The surface that this antibody Fv covers on the bacterial divalent-cation tolerance protein CutA combines helices rich in charged and polar side chains with neighbouring strands and loops that expose aromatic rings.

Target sequence: MKSSEKLCWVYMTAGSLEEAKNIGQKLVEQNLAACVNLLENMTSIYKWEDKLEEGQEVVMIAKTRKTLMPKLIEVVKSHHGYDCPCILELPIQGGNPDFLKWILGETDVKYNPPI

Starting antibody: VH: EVQLVQSGAEVKKPGASVKVSCKASGYSFTRYKMYWVRQAPGQGLEWIGEIRTRSGETNFNEKFKSRATLTVDTSTSTAYLELSSLRSEDTAVYYCARKTLGDYWGQGTLVTVSS VL: DIQMTQSPSSLSASVGDRVTITCKASQNIFSFLAWFQQKPGKAPKGLIYSAKYLLSGVPSRFSGSGSGTDFTLTISSLQPEDFATYYCQQDYNGRFTFGQGTKVEIK

Predicted starting complex, target first:
């Protein structure tokens, strides 16, 4: 597989469904992800500044090209309310070839910036 | 309950500086970005910039970049906007807001610049 | 900078009227537009994100539409509490810009 065709999941979290939808739409409309899945009712447990915290969040899973990760991270960080948002790349090793080609097709569109 | 409480009104002369505070409560201060907006009397809203509350990293409207300073004090959960070289057109209500979709806003701080 | 131009700058309407406010961007911002409501002496309140989605707690009489450069906020049946100033805001490039506002006054 060419490096330009390497695919990944992008695991992210958001503080609300509204935020997750907003960010997900930005990624799909700009062809930075083929799709973004949103899963509600996630309970997170973590330490923050030496305090054990528990919170309700939304899981976001984007499917995209590895080569788009720098731009995807930039866009998510810029629009995310969190100071340090969770944005993690997980490699896709394989799958349904038709679906993998669909991801490539949806992320191979030339960006036409509004200038 | 999330609250952002800003410092009181200020009267300044041209050429002076002003420092507006925004004390946060009801949430983990360093988890969310903070941004600042101003509104001149009878005018619309103008974005000044934002700050990452853990790292102190900032992003500014170019109009303000040379005169505005954004800082935080994490020990008191307080954000600050300092605007230097004040002019009469800097007379405005200054708002802090926690960066989330559906934002939480401070009550505003009137800064009057008059000779 | 991305310029946001609202029309009209003000309007008068009666309770029960359908109100339409438009916002034009100086360049394509896809659907990355929010609408805010502001009452005198108060901070702005978010209404709509991504051009068309209502924020939690916003009444269903508010709706948004548009993409690209042309966007519309509609209030289907104006209520007494809706008399306020409305702002559009672009959120395309991480550097917010706002329209100049549309004041909705009671007739």
């Amino acid at each position: 597989m060419k490096s330009s065709e390497k695919l990944c999941w992008v695991y992210m979290t958001a503080g609300s469904l509204e935020e997750a939808k907003n960010i997900g739409q930005k990624l799909v409309e700009q062809n930075l992800a083929a799709c973004v899945n949103l899963l509600e009712n996630m309970t997170s447990i973590y330490k923050w500044e030496d305090k054990l915290e528990e919170g309700q969040e939304v899981v976001m899973i984007a499917k995209t090209r590895k080569t788009l990760m720098p731009k995807l991270i930039e866009v998510v960080k810029s629009h995310h309310g969190y100071d340090c948002p969770c944005i993690l790349e997980l490699p896709i090793q394989g799958g349904n070839p038709d679906f993998l080609k669909w991801i490539l097709g949806e992320t191979d569109v030339k960006y036409n910036p509004p200038i | 309950e999330v609250q952002l409480v800003q410092s009181g009104a200020e009267v300044k002369k041209p050429g002076a500086s002003v420092k507006v505070s925004c004390k946060a409560s009801g949430y983990s201060f360093t988890r969310y970005k903070m941004y600042w907006v101003r509104q001149a009397p009878g005018q619309g809203l103008e974005w000044i910039g934002e700050i990452r509350t853990r790292s102190g990293e900032t992003n500014f409207n170019e109009k303000f970049k040379s005169r505005a300073t954004l800082t935080v004090d994490t020990s008191t959960s307080t954000a600050y906007l300092e605007l230097s070289s004040l002019r009469s057109e800097d007379t405005a209500v200054y708002y802090c807001a926690r960066k989330t979709l559906g934002d939480y806003w401070g009550q505003g701080t009137l800064v009057t610049v008059s000779s | 900078d991305i310029q946001m131009t609202q029309s009209p700058s003000s309007l008068s309407a009666s309770v029960g009227d359908r109100v339409t406010i438009t916002c034009k961007a100086s360049q394509n911002i896809f659907s990355f537009l929010a609408w805010f409501q502001q009452k005198p002496g108060k901070a702005p309140k978010g209404l709509i994100y991504s051009a068309k989605y209502l924020l939690s707690g916003v009444p269903s009489r508010f709706s948004g539409s548009g993409s690209g450069t042309d966007f519309t906020l509609t209030i289907s049946s104006l209520q007494p509490e809706d008399f306020a100033t409305y702002y559009c805001q672009q959120d395309y490039n991480g550097r917010f810009t706002f329209g100049q506002g549309t004041k909705v006054e009671i007739k």

All structures and binding effects here are computed predictions, not laboratory measurements. Numbering is sequential along each chain, without an antibody scheme. Each mutant is made from and compared with the reference, the best design so far.

## Heavy-chain S28N, light-chain D91T

What follows from pairing heavy-chain S28N with light-chain D91T?

Predicted affinity is lower, and neither replacement is kept. Heavy-chain N28 trades a hydrogen bond to target W48 for packing against it and bonds to target Y46 and E53. Light-chain T91, in CDR-L3, keeps a backbone hydrogen bond to target H79 but loses the salt bridge to target K26. Either change could be responsible.

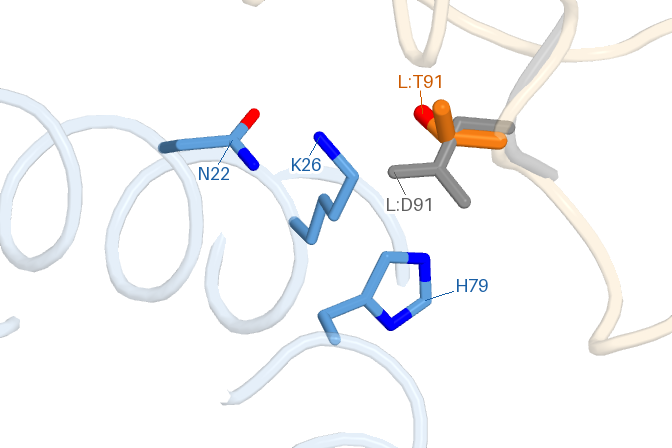
Light-chain D91T beside target N22, K26 and H79, with the old side chain gray, the new one orange and target residues blue. In every panel, a dashed line is a polar contact in that particular model; some don't hold up in repeat predictions, and the text doesn't count them.

## Light-chain D91Q

How does light-chain D91Q fare alone?

It is predicted to impair binding and is dropped. Glutamine also preserves the backbone bond to target H79 while giving up the salt bridge to target K26, which suggests that the negative charge matters.

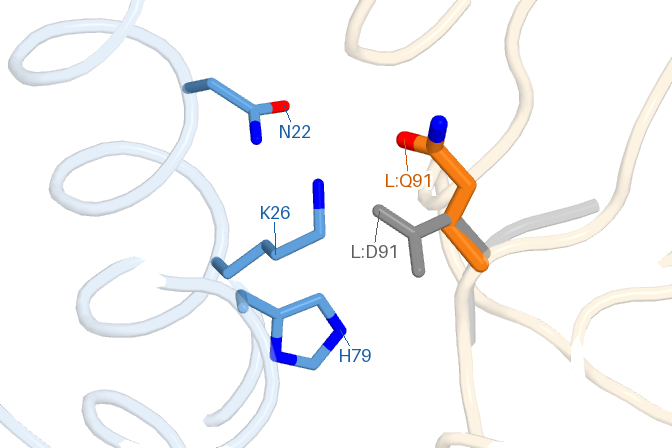
Light-chain D91Q with target N22, K26 and H79.

## Heavy-chain S28F, light-chain Y49M

What do heavy-chain S28F and light-chain Y49M do together?

They lower predicted affinity, so the reference stands. Heavy-chain F28 rests against target W48 and E53 but loses serine's hydrogen bond. In the light-chain framework, M49 touches target N22, whereas tyrosine also covers target E18. The two effects cannot be separated.

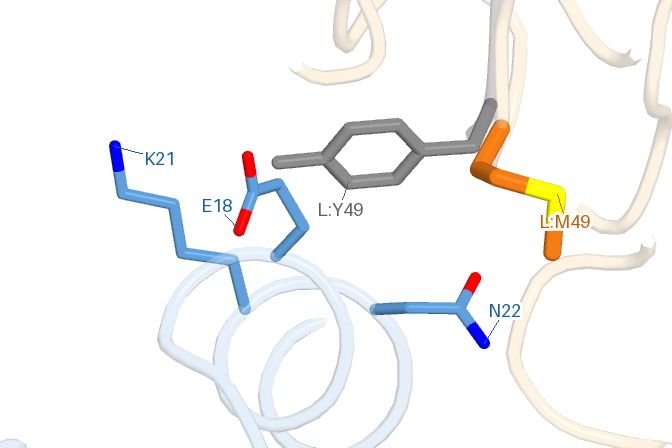
Light-chain Y49M with target E18, K21 and N22.

## Heavy-chain R31S

What happens with heavy-chain R31S, in CDR-H1?

This replacement is predicted to impair binding and is discarded. Arginine packs against and hydrogen-bonds to target Y46 and Y82, and forms a salt bridge with target E57. Serine retains only the backbone bond to target D83, presumably lacking the reach and charge for the rest.

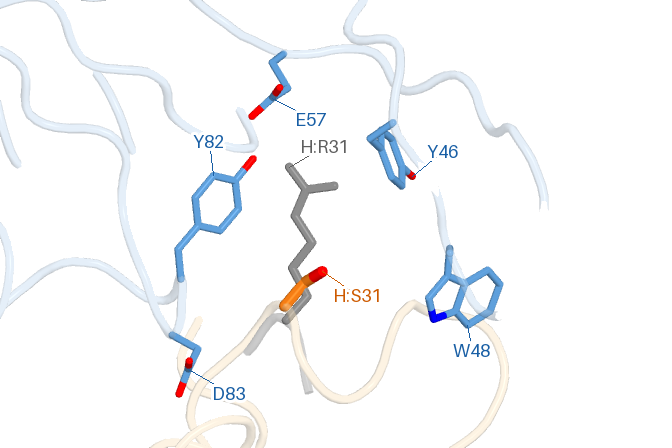
Heavy-chain R31S with target Y46, W48, E57, Y82 and D83.

## Heavy-chain T30I

How does the neighbouring replacement, heavy-chain T30I, turn out?

Predicted affinity is lower, so threonine stays. It hydrogen-bonds to target W48 and E49 and lies against the latter, while isoleucine only packs against the tryptophan. Extra hydrophobic surface apparently does not repay the lost polar contacts.

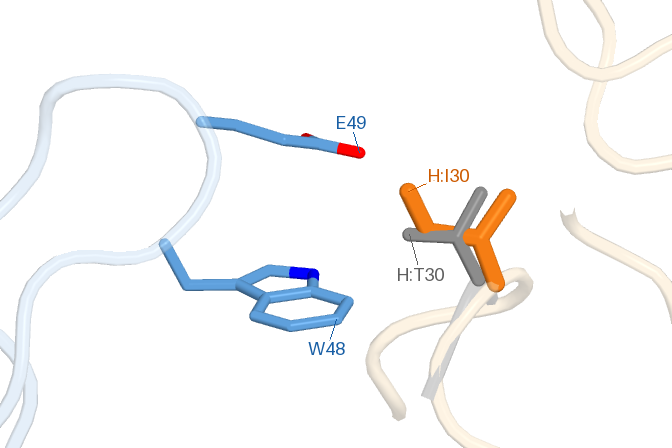
Heavy-chain T30I with target W48 and E49.

## Heavy-chain T100G

What is the effect of heavy-chain T100G, in CDR-H3?

It is predicted to improve binding, and this mutant becomes the reference. Threonine has no lasting contact with the target, and glycine only grazes target E19 and G81, while heavy-chain K33 loses some contacts. The contacts do not explain the gain, though glycine may let the loop settle more comfortably.

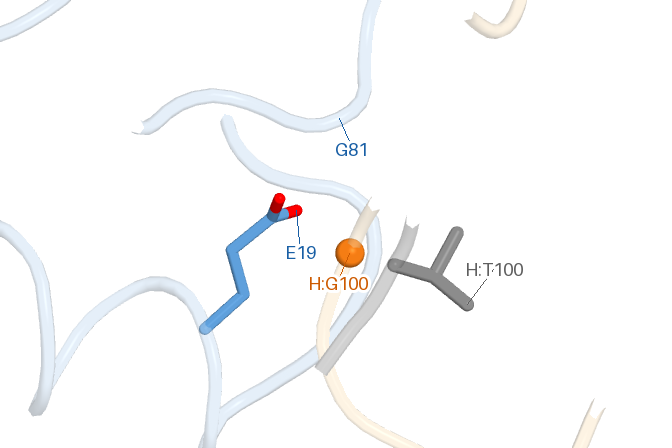
Heavy-chain T100G with target E19 and G81.

## Light-chain Y49T

Where does light-chain Y49T leave the design?

Predicted affinity is far lower, and tyrosine is retained. In this reference its ring spans target E18, K21 and N22. Threonine offers just a hydrogen bond to target N22, and heavy-chain L101 loses its packing on that residue. This helix seems to favor broad coverage.

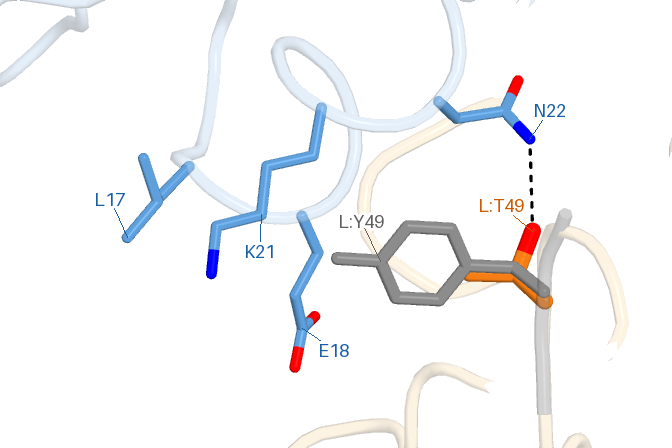
Light-chain Y49T with target L17, E18, K21 and N22.

## Light-chain S31R

What comes of light-chain S31R, in CDR-L1?

Arginine is predicted to impair binding and is not adopted. It forms a salt bridge with target E29, but gives up serine's hydrogen bonds to target Q25 and E29, including one from the backbone. The small residue's close fit is probably worth more than the charge pair.

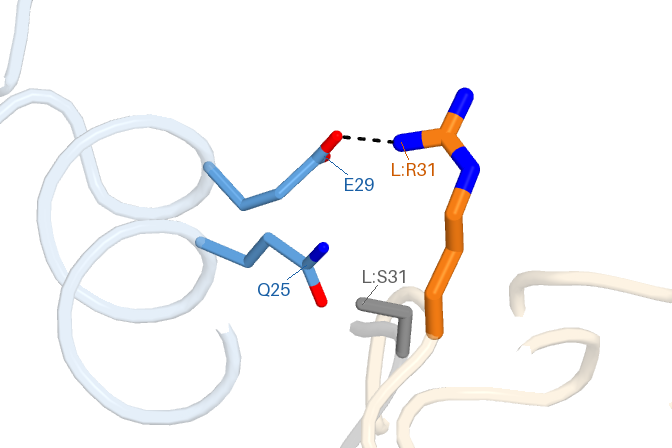
Light-chain S31R with target Q25 and E29.

## Heavy-chain L101V, light-chain N93G

How does a mutant with heavy-chain L101V and light-chain N93G compare?

Its predicted affinity is higher, and both replacements enter the reference. Valine keeps leucine's packing against target E18, E19 and N22 and adds a backbone hydrogen bond to E19. Light-chain position 93 makes only glancing contact either way. Heavy-chain S28 and R31 also gain contacts with target W48. Neither replacement can be credited alone.

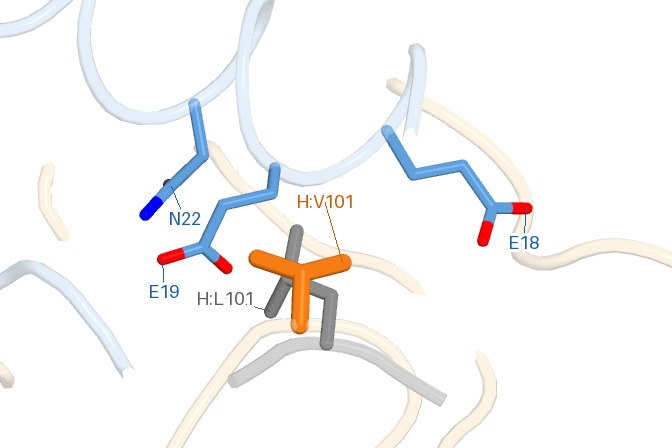
Heavy-chain L101V with target E18, E19 and N22.

## Heavy-chain R31F, light-chain G94E

What if heavy-chain R31F is combined with light-chain G94E?

The pair is predicted to impair binding and is set aside. Phenylalanine still packs against target W48 and Y82, but loses target Y46 and the salt bridge to target E57. Light-chain position 94 remains peripheral. Given heavy-chain R31S, losing arginine is the likelier cause, although the glutamate may contribute.

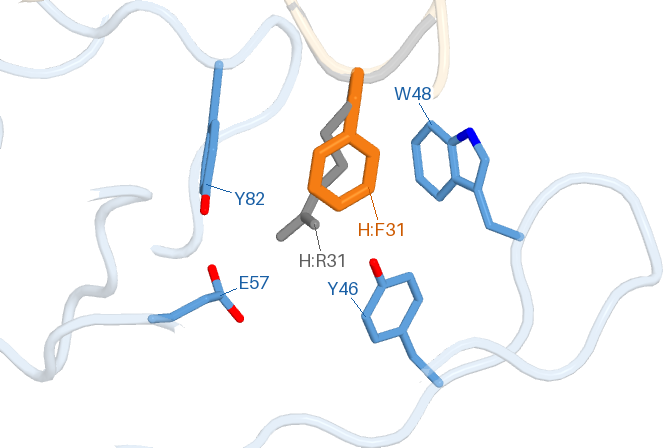
Heavy-chain R31F with target Y46, W48, E57 and Y82.

## Heavy-chain R52G

What does heavy-chain R52G do in CDR-H2?

Predicted affinity is higher, making this mutant the reference. Arginine hydrogen-bonds to the backbone of target D83 but sits near the positive charge of target K77. Glycine makes little contact itself, and heavy-chain S55 now hydrogen-bonds to target D83. Relief of repulsion and a better seated loop are plausible reasons.

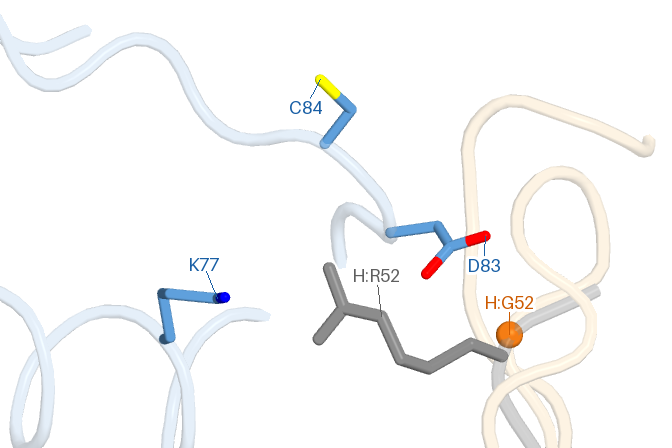
Heavy-chain R52G with target K77, D83 and C84.

## Light-chain Y49S

How does this reference respond to light-chain Y49S?

Serine is predicted to impair binding, so tyrosine remains. Packing against target E18 and N22 disappears with no stable contact in its place, and heavy-chain V101 loses its backbone bond to target E19. Again, a short side chain seems unable to cover the helix.

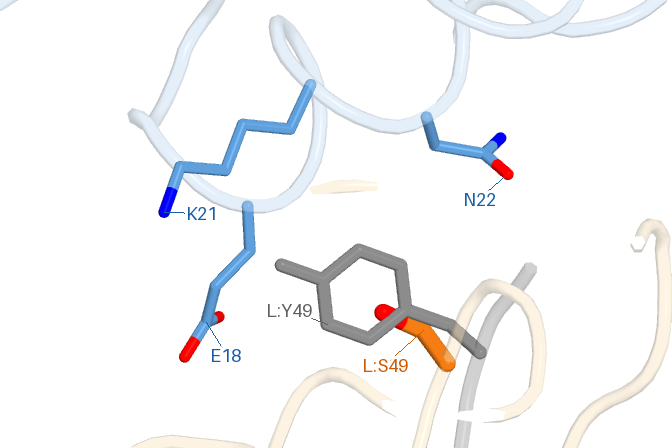
Light-chain Y49S with target E18, K21 and N22.

## Heavy-chain V101F, light-chain F30Y

What results from heavy-chain V101F together with light-chain F30Y?

Predicted affinity is about the same, and the reference holds. Heavy-chain F101 covers the same residues as valine, without the backbone bond to target E19. Light-chain Y30 lies against target E29 and Q30 as phenylalanine does. Both sites may tolerate the extra bulk, or opposing effects may cancel.

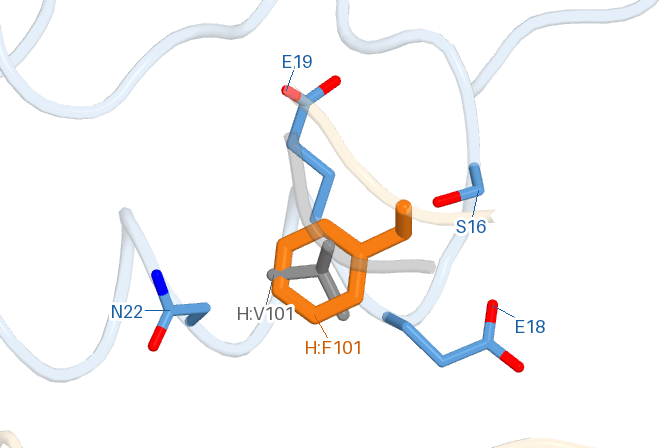
Heavy-chain V101F with target S16, E18, E19 and N22.

## Light-chain D91Q revisited

What does light-chain D91Q do in the current reference?

Once more, predicted affinity is lower and aspartate stays. The backbone bond to target H79 survives and the salt bridge to target K26 goes, strengthening the case for an acidic side chain.

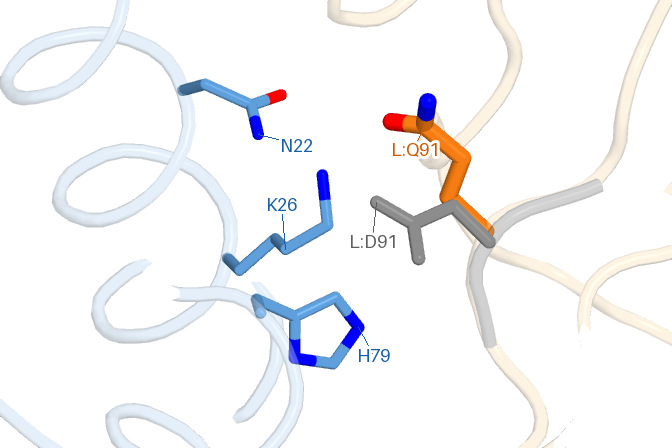
Light-chain D91Q with target N22, K26 and H79.

## Heavy-chain S28N, light-chain D91E

How does heavy-chain S28N fare alongside light-chain D91E?

Predicted binding is essentially unchanged, and neither is carried forward. Glutamate preserves the salt bridge to target K26 and packs against it. Heavy-chain N28 packs against target W48, while heavy-chain T30 and R54 cease to. The contrast with the earlier threonine pairing points to charge at light-chain position 91, though the references differ.

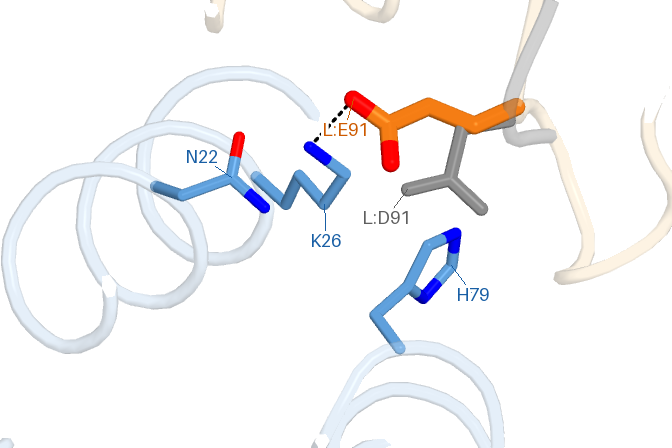
Light-chain D91E with target N22, K26 and H79.

## The resulting design

The best design carries heavy-chain R52G, T100G and L101V with light-chain N93G. Its predicted affinity is far higher than the starting antibody's, and its interface is modelled with confidence.

Final sequence: VH: EVQLVQSGAEVKKPGASVKVSCKASGYSFTRYKMYWVRQAPGQGLEWIGEIGTRSGETNFNEKFKSRATLTVDTSTSTAYLELSSLRSEDTAVYYCARKGVGDYWGQGTLVTVSS VL: DIQMTQSPSSLSASVGDRVTITCKASQNIFSFLAWFQQKPGKAPKGLIYSAKYLLSGVPSRFSGSGSGTDFTLTISSLQPEDFATYYCQQDYGGRFTFGQGTKVEIK

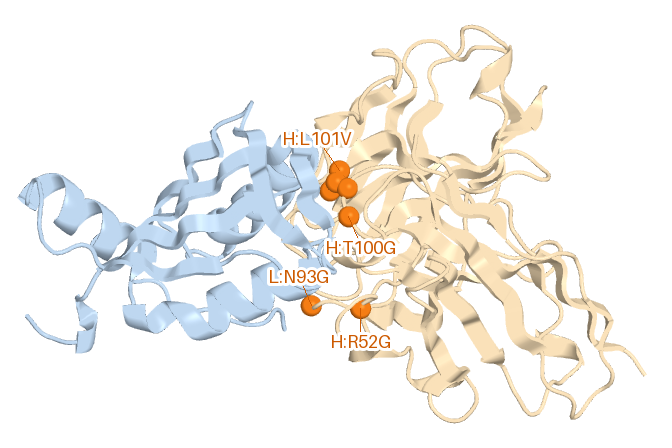
The whole final complex, with the target pale blue, the antibody pale orange and side chains that differ from the start as orange spheres.

On CutA's strands and loops, the predictions favor arginine at heavy-chain position 31, where it meets both aromatic rings and target E57, and a hydrogen-bonding threonine at heavy-chain position 30. Along the helices they favor, in the light chain, tyrosine at 49 over target E18 and N22, a small serine at 31 by target Q25 and E29, and an acid at 91 opposite target K26. A hydrophobic residue at heavy-chain position 101 covers target E18, E19 and N22, and valine appears sufficient.

The predictions also favor glycine at heavy-chain positions 52 and 100, where the original side chains face a like charge or make no lasting contact. They argue against a positive charge near target K77, against shortening the side chains that span several target residues, and against trading established hydrogen bonds for bulk or a lone salt bridge.